# A minibinder against Tumebacillus phosphonopyruvate decarboxylase

The surface covered by this 63-residue binder was a largely nonpolar patch of phosphonopyruvate decarboxylase from Tumebacillus, formed by helices, adjoining loops and a short stretch of strand. All structures described here, and every gain, loss or lack of effect, were computed rather than measured.

Target sequence, possibly one domain of the enzyme: MKMTDAMQAVLNRYPDALYVSTCGYISRDFYNLQDTTNNFYLLGSMGMAAPVGLGLALTHPDKTVVVLDGDGSFMMNLGIIAMITAEQPQNLVHVVLDNRMYESTGGQKPVQFENMVDVARAAGYGHAVQVRDESEFAQLDGLEGLTFVQAMIAPRTEKIGKRIHWTPQELVERFRLEPQKG

Starting binder: NPLMELLSYLPFKSPRQLAIAALGLAKIERTFDFDFSKPPTPEDLKEFKKKFKEFGLPTDAFD

Predicted starting complex, target first:
């Protein structure tokens, strides 16, 4: 499926969530799709989307937190699934937008995490699903608790949208985090 | 990855502390420059703690 179709399917199911998106085209596509004050775009530091998302889930237990991760970013910090499952945040939806399944060359697959969903489930995610098109996001309907989603993304054919215009400081100030009252 | 390297220098006692630190340091990275290529000094840790309070985040990771 297209990257933006997967993002739209997630937005339709979690319209009031806080969103953490990994750097690069994932954040840029999400910004061009629907930019709100609930969106926290990582501008660098590949591999940090899931840790930051866990921090949000633990400090905002009454909010759904969605992580929009890339397969490269997820592979950069695989150890995070052990920390996520140790904390069992019931409000975290961990989405990996996976396009490496289409990068095979000469019939050899690169080092890919083909069993990503099975590993997430075995690590202790209450729900773990693979989705290949927009209609398969119906697997999320009625699910509650810590959820992992591997969304299979086709090679990019779309034009790259506008750059994120917010300054790093503006991104922090506009993001809807209520101060925790001690 | 400088932010991941900086996290490796901090003496976290739990996954919770690491996750909260990841959130707070991601916000600090955007509000002013730090040299994340080096271990934090005691003065850096004081500034991080101050910023975490400003963000409404727990600071027990710096104790």
């Amino acid at each position: 499926m297209k990257m933006t179709d997967a993002m739209q399917a997630v937005l339709n199911r979690y319209p009031d969530a806080l969103y953490v998106s990994t750097c690069g085209y994932i954040s840029r596509d999400f910004y061009n799709l629907q930019d709100t004050t609930n969106n926290f775009y990582l501008l660098g530091s590949m591999g940090m989307a899931a840790p930051v998302g866990l921090g949000l889930a633990l400090t905002h237990p009454d909010k759904t937190v969605v992580v929009l991760d890339g397969d490269g970013s997820f592979m950069m910090n695989l150890g995070i699934i052990a920390m996520i499952t140790a904390e069992q945040p019931q409000n975290l939806v961990h989405v990996v937008l996976d396009n490496r399944m289409y990068e095979s060359t000469g019939g050899q697959k690169p080092v890919q995490f083909e069993n990503m969903v099975d590993v997430a489930r075995a690590a202790g995610y209450g729900h773990a699903v693979q989705v290949r098109d927009e209609s398969e996001f119906a697997q999320l309907d009625g699910l509650e608790g810590l959820t992992f989603v591997q969304a299979m993304i086709a090679p990019r054919t779309e034009k790259i949208g506008k750059r994120i215009h917010w300054t790093p400081q503006e991104l922090v100030e506009r993001f809807r985090l209520e101060p925790q009252k001690g | 990855n400088p932010l991941m390297e900086l996290l490796s220098y901090l003496p976290f006692k739990s996954p919770r502390q690491l996750a909260i630190a990841a959130l707070g340091l991601a916000k600090i990275e955007r509000t002013f420059d730090f040299d994340f290529s080096k271990p934090p000094t005691p003065e850096d840790l004081k500034e991080f703690k101050k910023k975490f309070k400003e963000f409404g985040l727990p600071t027990d990771a710096f104790d």

The binder's first helix lay against target S45, M48 and N77. Its second helix ran from target M83 and E87, across P51, L54 and G55, to F40 and V172. Each variant was made from, and compared with, the best design up to that point, called the parent sequence. All edits were in the binder.

## L23→I and A26→E

In the second helix, L23 rested on target G55 and L56, while A26 only grazed target F40, L42 and V52. With both replaced, the modelled interface deteriorated, and the parent sequence was kept. The variant had no reliable placement on the target. A carboxylate among nonpolar groups may have been costly, as may isoleucine's branching near the backbone, but the effects could not be separated.

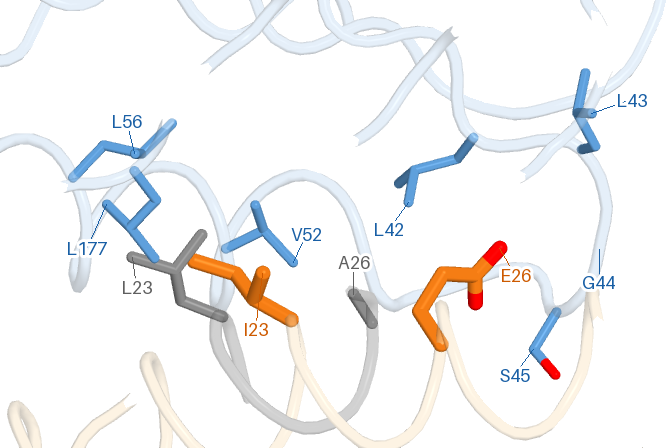
L23→I and A26→E near target L42, V52 and L56, with old side chains in gray, new ones in orange and target residues in blue. Here and below, any dashes link polar atoms that lie close in one sampled model; a bond that most other predictions lack is treated as absent in the text.

## A19→L and L57→S

A19, in the second helix, packed against target L54, and the loop residue L57 brushed target T59. The pair of edits was strongly disfavored by the calculation and was dropped. No dependable binding geometry emerged. Leucine may have been too large for alanine's space, although the serine could also have contributed.

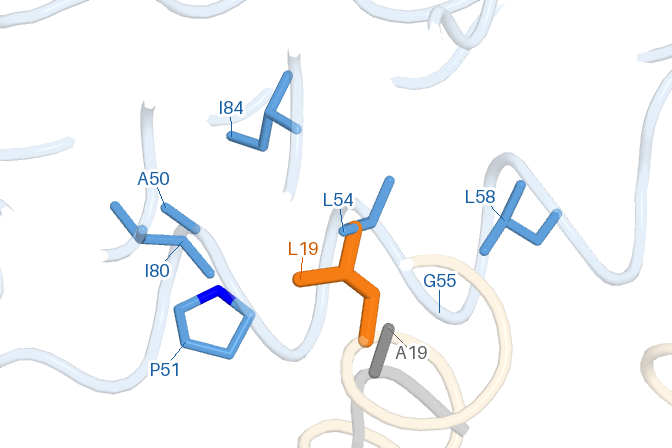
A19→L, overlaid on the parent's pose, near target P51, L54, G55 and L58.

## L23→Y and K27→L

This variant changed L23, on target G55 and L56, together with K27, which lay one turn along against target F40 and V172. The modelled interface improved greatly, and the variant became the parent sequence.

Y23 kept the leucine's contacts and also reached target V52, H60 and F175, while L27 retained the lysine's partners. Binder A26 and L57 settled against target F40 and T59, respectively, and binder E29 lost its hydrogen bond to target S45. The ring probably filled more of the surface, and leucine may have suited nonpolar neighbors better than a charged side chain. Neither edit was tested alone.

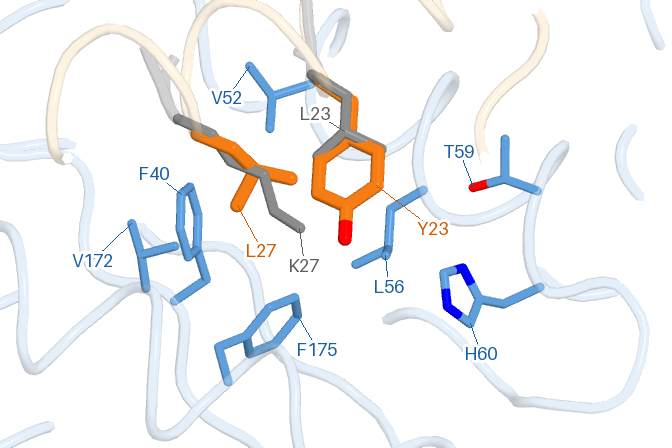
L23→Y and K27→L among target F40, V52, L56, H60, V172 and F175.

## A19→E

The methyl group of A19, against target L54, was next replaced on its own. Glutamate was predicted to destabilize the complex severely and was not retained. The variant could not be positioned with confidence. Taken with the earlier leucine variant, this suggested limited room, with burial of a charge as a possible further penalty.

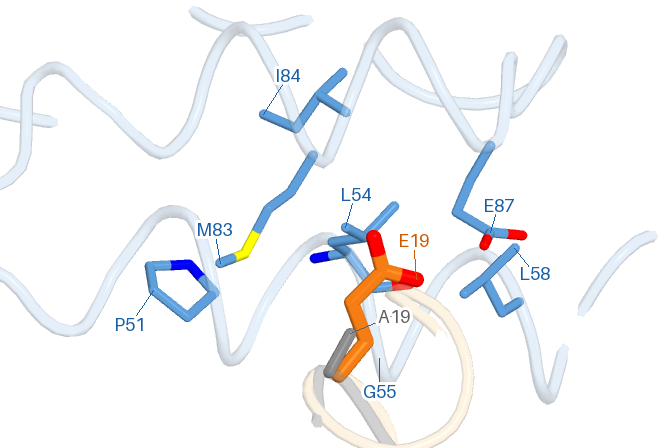
A19→E, superimposed on the parent's pose, near target L54, L58, M83 and E87.

## A22→D and F55→Q

A22, in the second helix, sat on target P51 and V52, and F55, in the third, lay against target R176. The calculation heavily disfavored this variant, so the parent sequence stood. No trustworthy pose was available to inspect. Aspartate is a poor helix former and would have faced nonpolar groups, but loss of the phenyl ring might also have mattered.

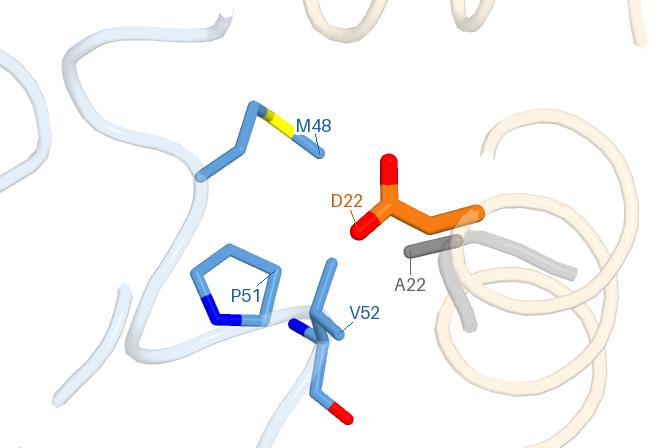
A22→D, laid onto the parent's pose, beside target M48, P51 and V52.

## A22→L

Here A22, on target P51 and V52, received a larger nonpolar side chain. The modelled interface deteriorated sharply, and the edit was discarded.

L22 touched target M48 instead of the alanine's partners. Binder R16 and I20 gained packing on target E87 and L58, respectively, but binder N1 lost both its contact with target S45 and its hydrogen bond to the target M46 backbone. Leucine probably did not fit and shifted the binder, which would make small size more important here than hydrophobicity.

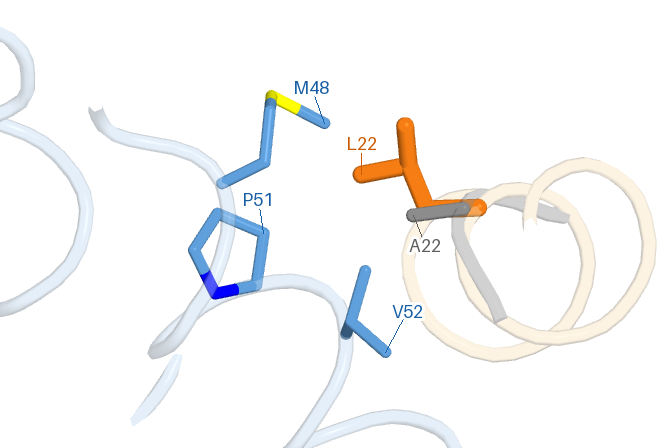
A22→L beside target M48, P51 and V52.

## F55→Y

A hydroxyl was added to F55, whose ring lay against target R176. The calculation was essentially indifferent, and phenylalanine stayed. Y55 packed on target V172 instead, and binder A26 gained contact with target V52. One contact had apparently been traded for another of similar value.

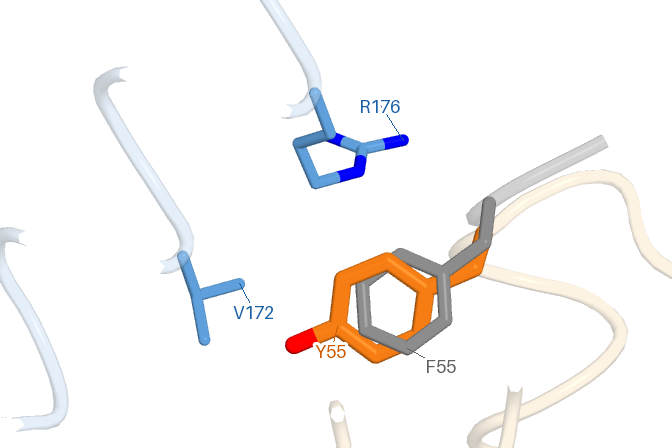
F55→Y near target V172 and R176.

## F55→L

The same ring, on target R176, was then exchanged for an aliphatic group. Predicted stability was about the same, so the parent sequence was retained. L55 still packed on target R176, and binder A26 again met target V52. Aromatic character therefore seemed unnecessary at this position.

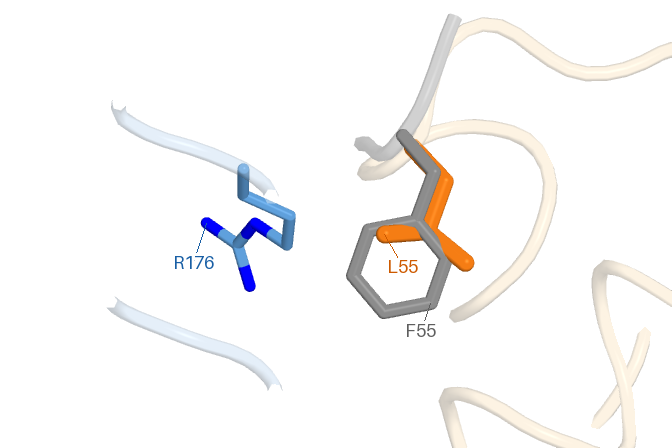
F55→L beside target R176.

## Y23→L and R30→F

Y23 covered target V52, G55, L56, H60 and F175. R30, farther along the second helix, packed on target F40, L43, P168 and V172 and hydrogen-bonded to the target Y41 backbone. Replacing both was predicted to destabilize the complex, and neither edit was kept.

L23 reached only target G55 and L56. F30 added packing on target L42 and L171 and a backbone-to-backbone hydrogen bond with target Q169, but gave up the bond to Y41. Binder E29 regained its bond to target S45, while binder A26 and F55 lost their packing on target F40 and R176. Reduced coverage at position 23, the missing bond to Y41, or both could have outweighed the gains.

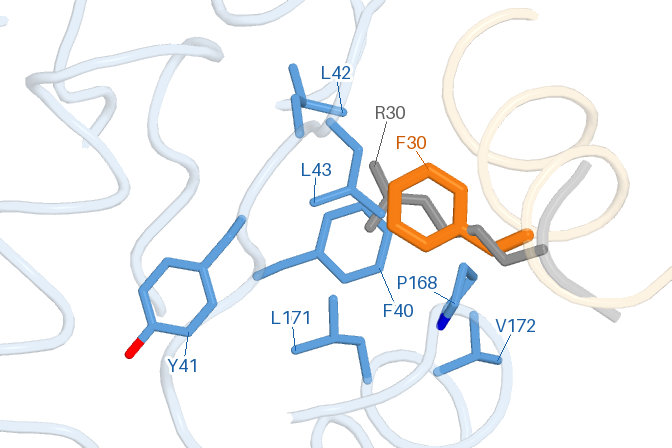
R30→F among target F40, Y41, L42, L43, P168, L171 and V172.

## T31→Y

T31, in the second helix, touched target V172. Tyrosine was favored by the calculation and entered the parent sequence.

Y31 spanned target Q169 and V172. Binder R30 gained a backbone hydrogen bond to target Q169, and binder A26 packed on target V52. The larger side chain probably covered more of this target helix and helped seat its own neighbors.

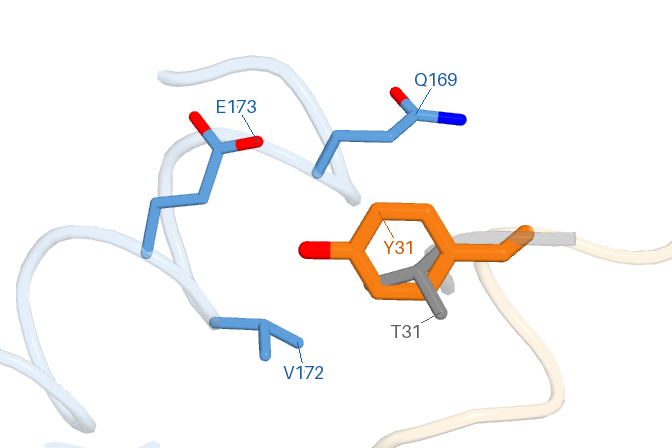
T31→Y beside target Q169, V172 and E173.

## E29→K

E29, in the second helix, made only glancing contact with target S45. Reversing its charge was predicted to destabilize the complex greatly, and glutamate was kept. K29 likewise just brushed target S45, while binder L7 lost its packing on target M48. These contacts did not account for so large an effect, though altered electrostatics may have disturbed the first helix.

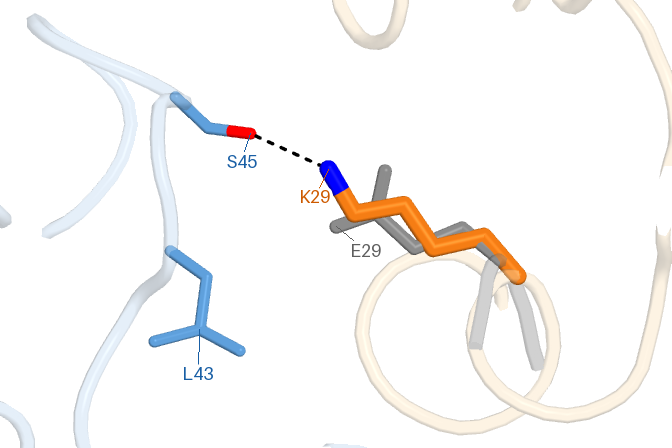
E29→K near target L43 and S45.

## F55→Y in the Y31 background

In this parent sequence, F55 touched both target V172 and R176. Tyrosine again left the modelled interface about as good as before and was not adopted. Y55 retained the V172 contact alone, and binder R16 gained packing on target E87. The hydroxyl seemed to offer no net benefit in either background.

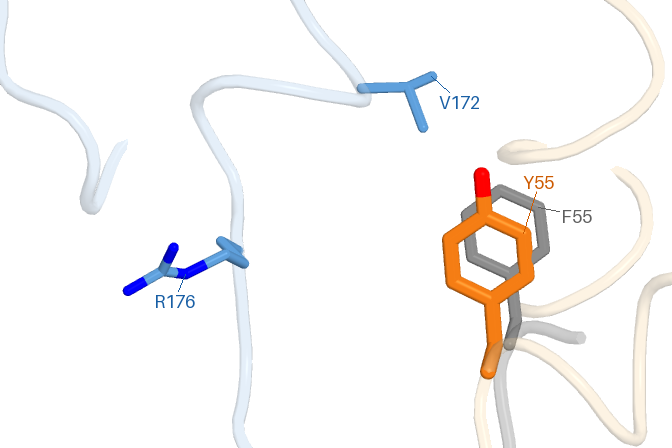
F55→Y near target V172 and R176.

## L18→M

L18, early in the second helix, packed on target M83. Methionine was predicted to stabilize the complex and was carried forward. M18 had the same partner, so no new contact explained the gain. Its flexible, unbranched chain may simply have fitted more comfortably.

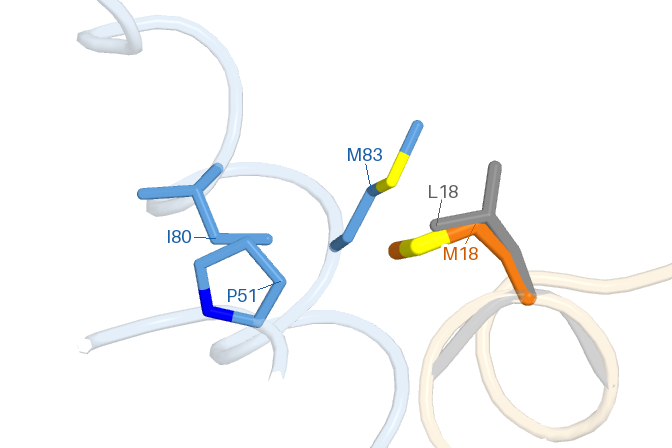
L18→M near target P51, I80 and M83.

## R30→Q and K51→A

R30 packed on target F40, L43, P168 and V172 and hydrogen-bonded to the target Y41 backbone and, through its own backbone, to target Q169. K51, in the third helix, had no persistent target contact. The calculation showed no clear preference, and the parent sequence remained.

Q30 lost target V172 and Q169 but kept the other contacts and added a hydrogen bond to the target L43 backbone. A51 made no steady contact either. Binder Y23 and Y31 gained packing on target F175 and E173, respectively, and binder E29 bonded to target S45, while binder A26 lost target V52. A neutral hydrogen-bond donor thus appeared able to replace arginine, at least alongside K51→A.

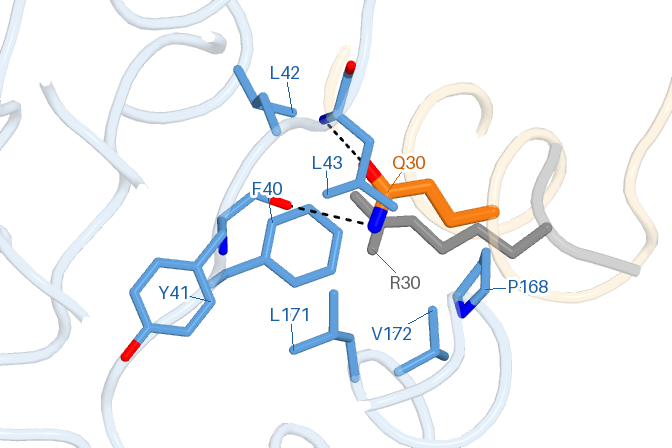
R30→Q among target F40, Y41, L43, P168 and V172.

## M4→R

M4, in the first helix, lay on target G47, M48 and N77. Arginine had little effect on predicted stability, and methionine was retained. R4 kept only the packing on target M48 but hydrogen-bonded to the target M76 backbone. The new bond may have offset the lost packing.

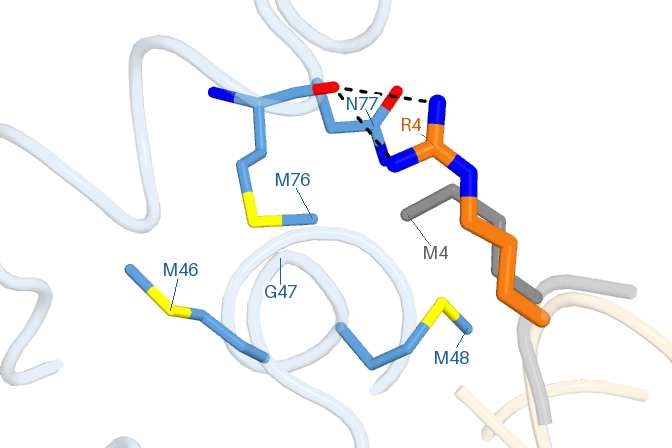
M4→R near target G47, M48, M76 and N77.

## The resulting design

The best design carried L18→M, L23→Y, K27→L and T31→Y. Its interface was modelled with confidence and was strongly favored over the starting one.

Final binder: NPLMELLSYLPFKSPRQMAIAAYGLALIERYFDFDFSKPPTPEDLKEFKKKFKEFGLPTDAFD

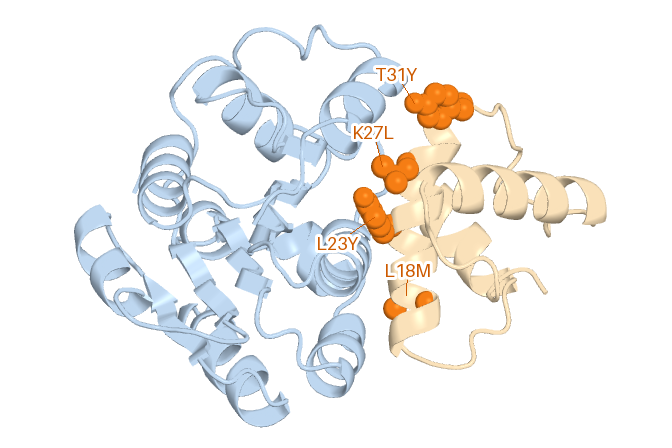
The whole complex, with the target in pale blue, the binder in pale orange and side chains that differ from the start as orange spheres.

## What the predictions favored on this surface

The binder's second helix carried most of the interface, with the first helix covering target M48. The predictions favored alanine at binder positions 19 and 22, facing target L54 and P51, and methionine at 18 against target M83. They favored tyrosine at 23 over target V52, G55, L56 and H60, paired with leucine at 27 on target F40 and V172, and tyrosine at 31 on target Q169 and V172.

Binder position 30 appeared suited to a side chain that could both pack and donate a hydrogen bond to the target Y41 backbone. Position 55 accepted phenylalanine, tyrosine or leucine, and position 4 accepted methionine or arginine. The calculations argued against larger or acidic residues at 19 and 22, lysine at 29 and, less certainly, glutamate at 26.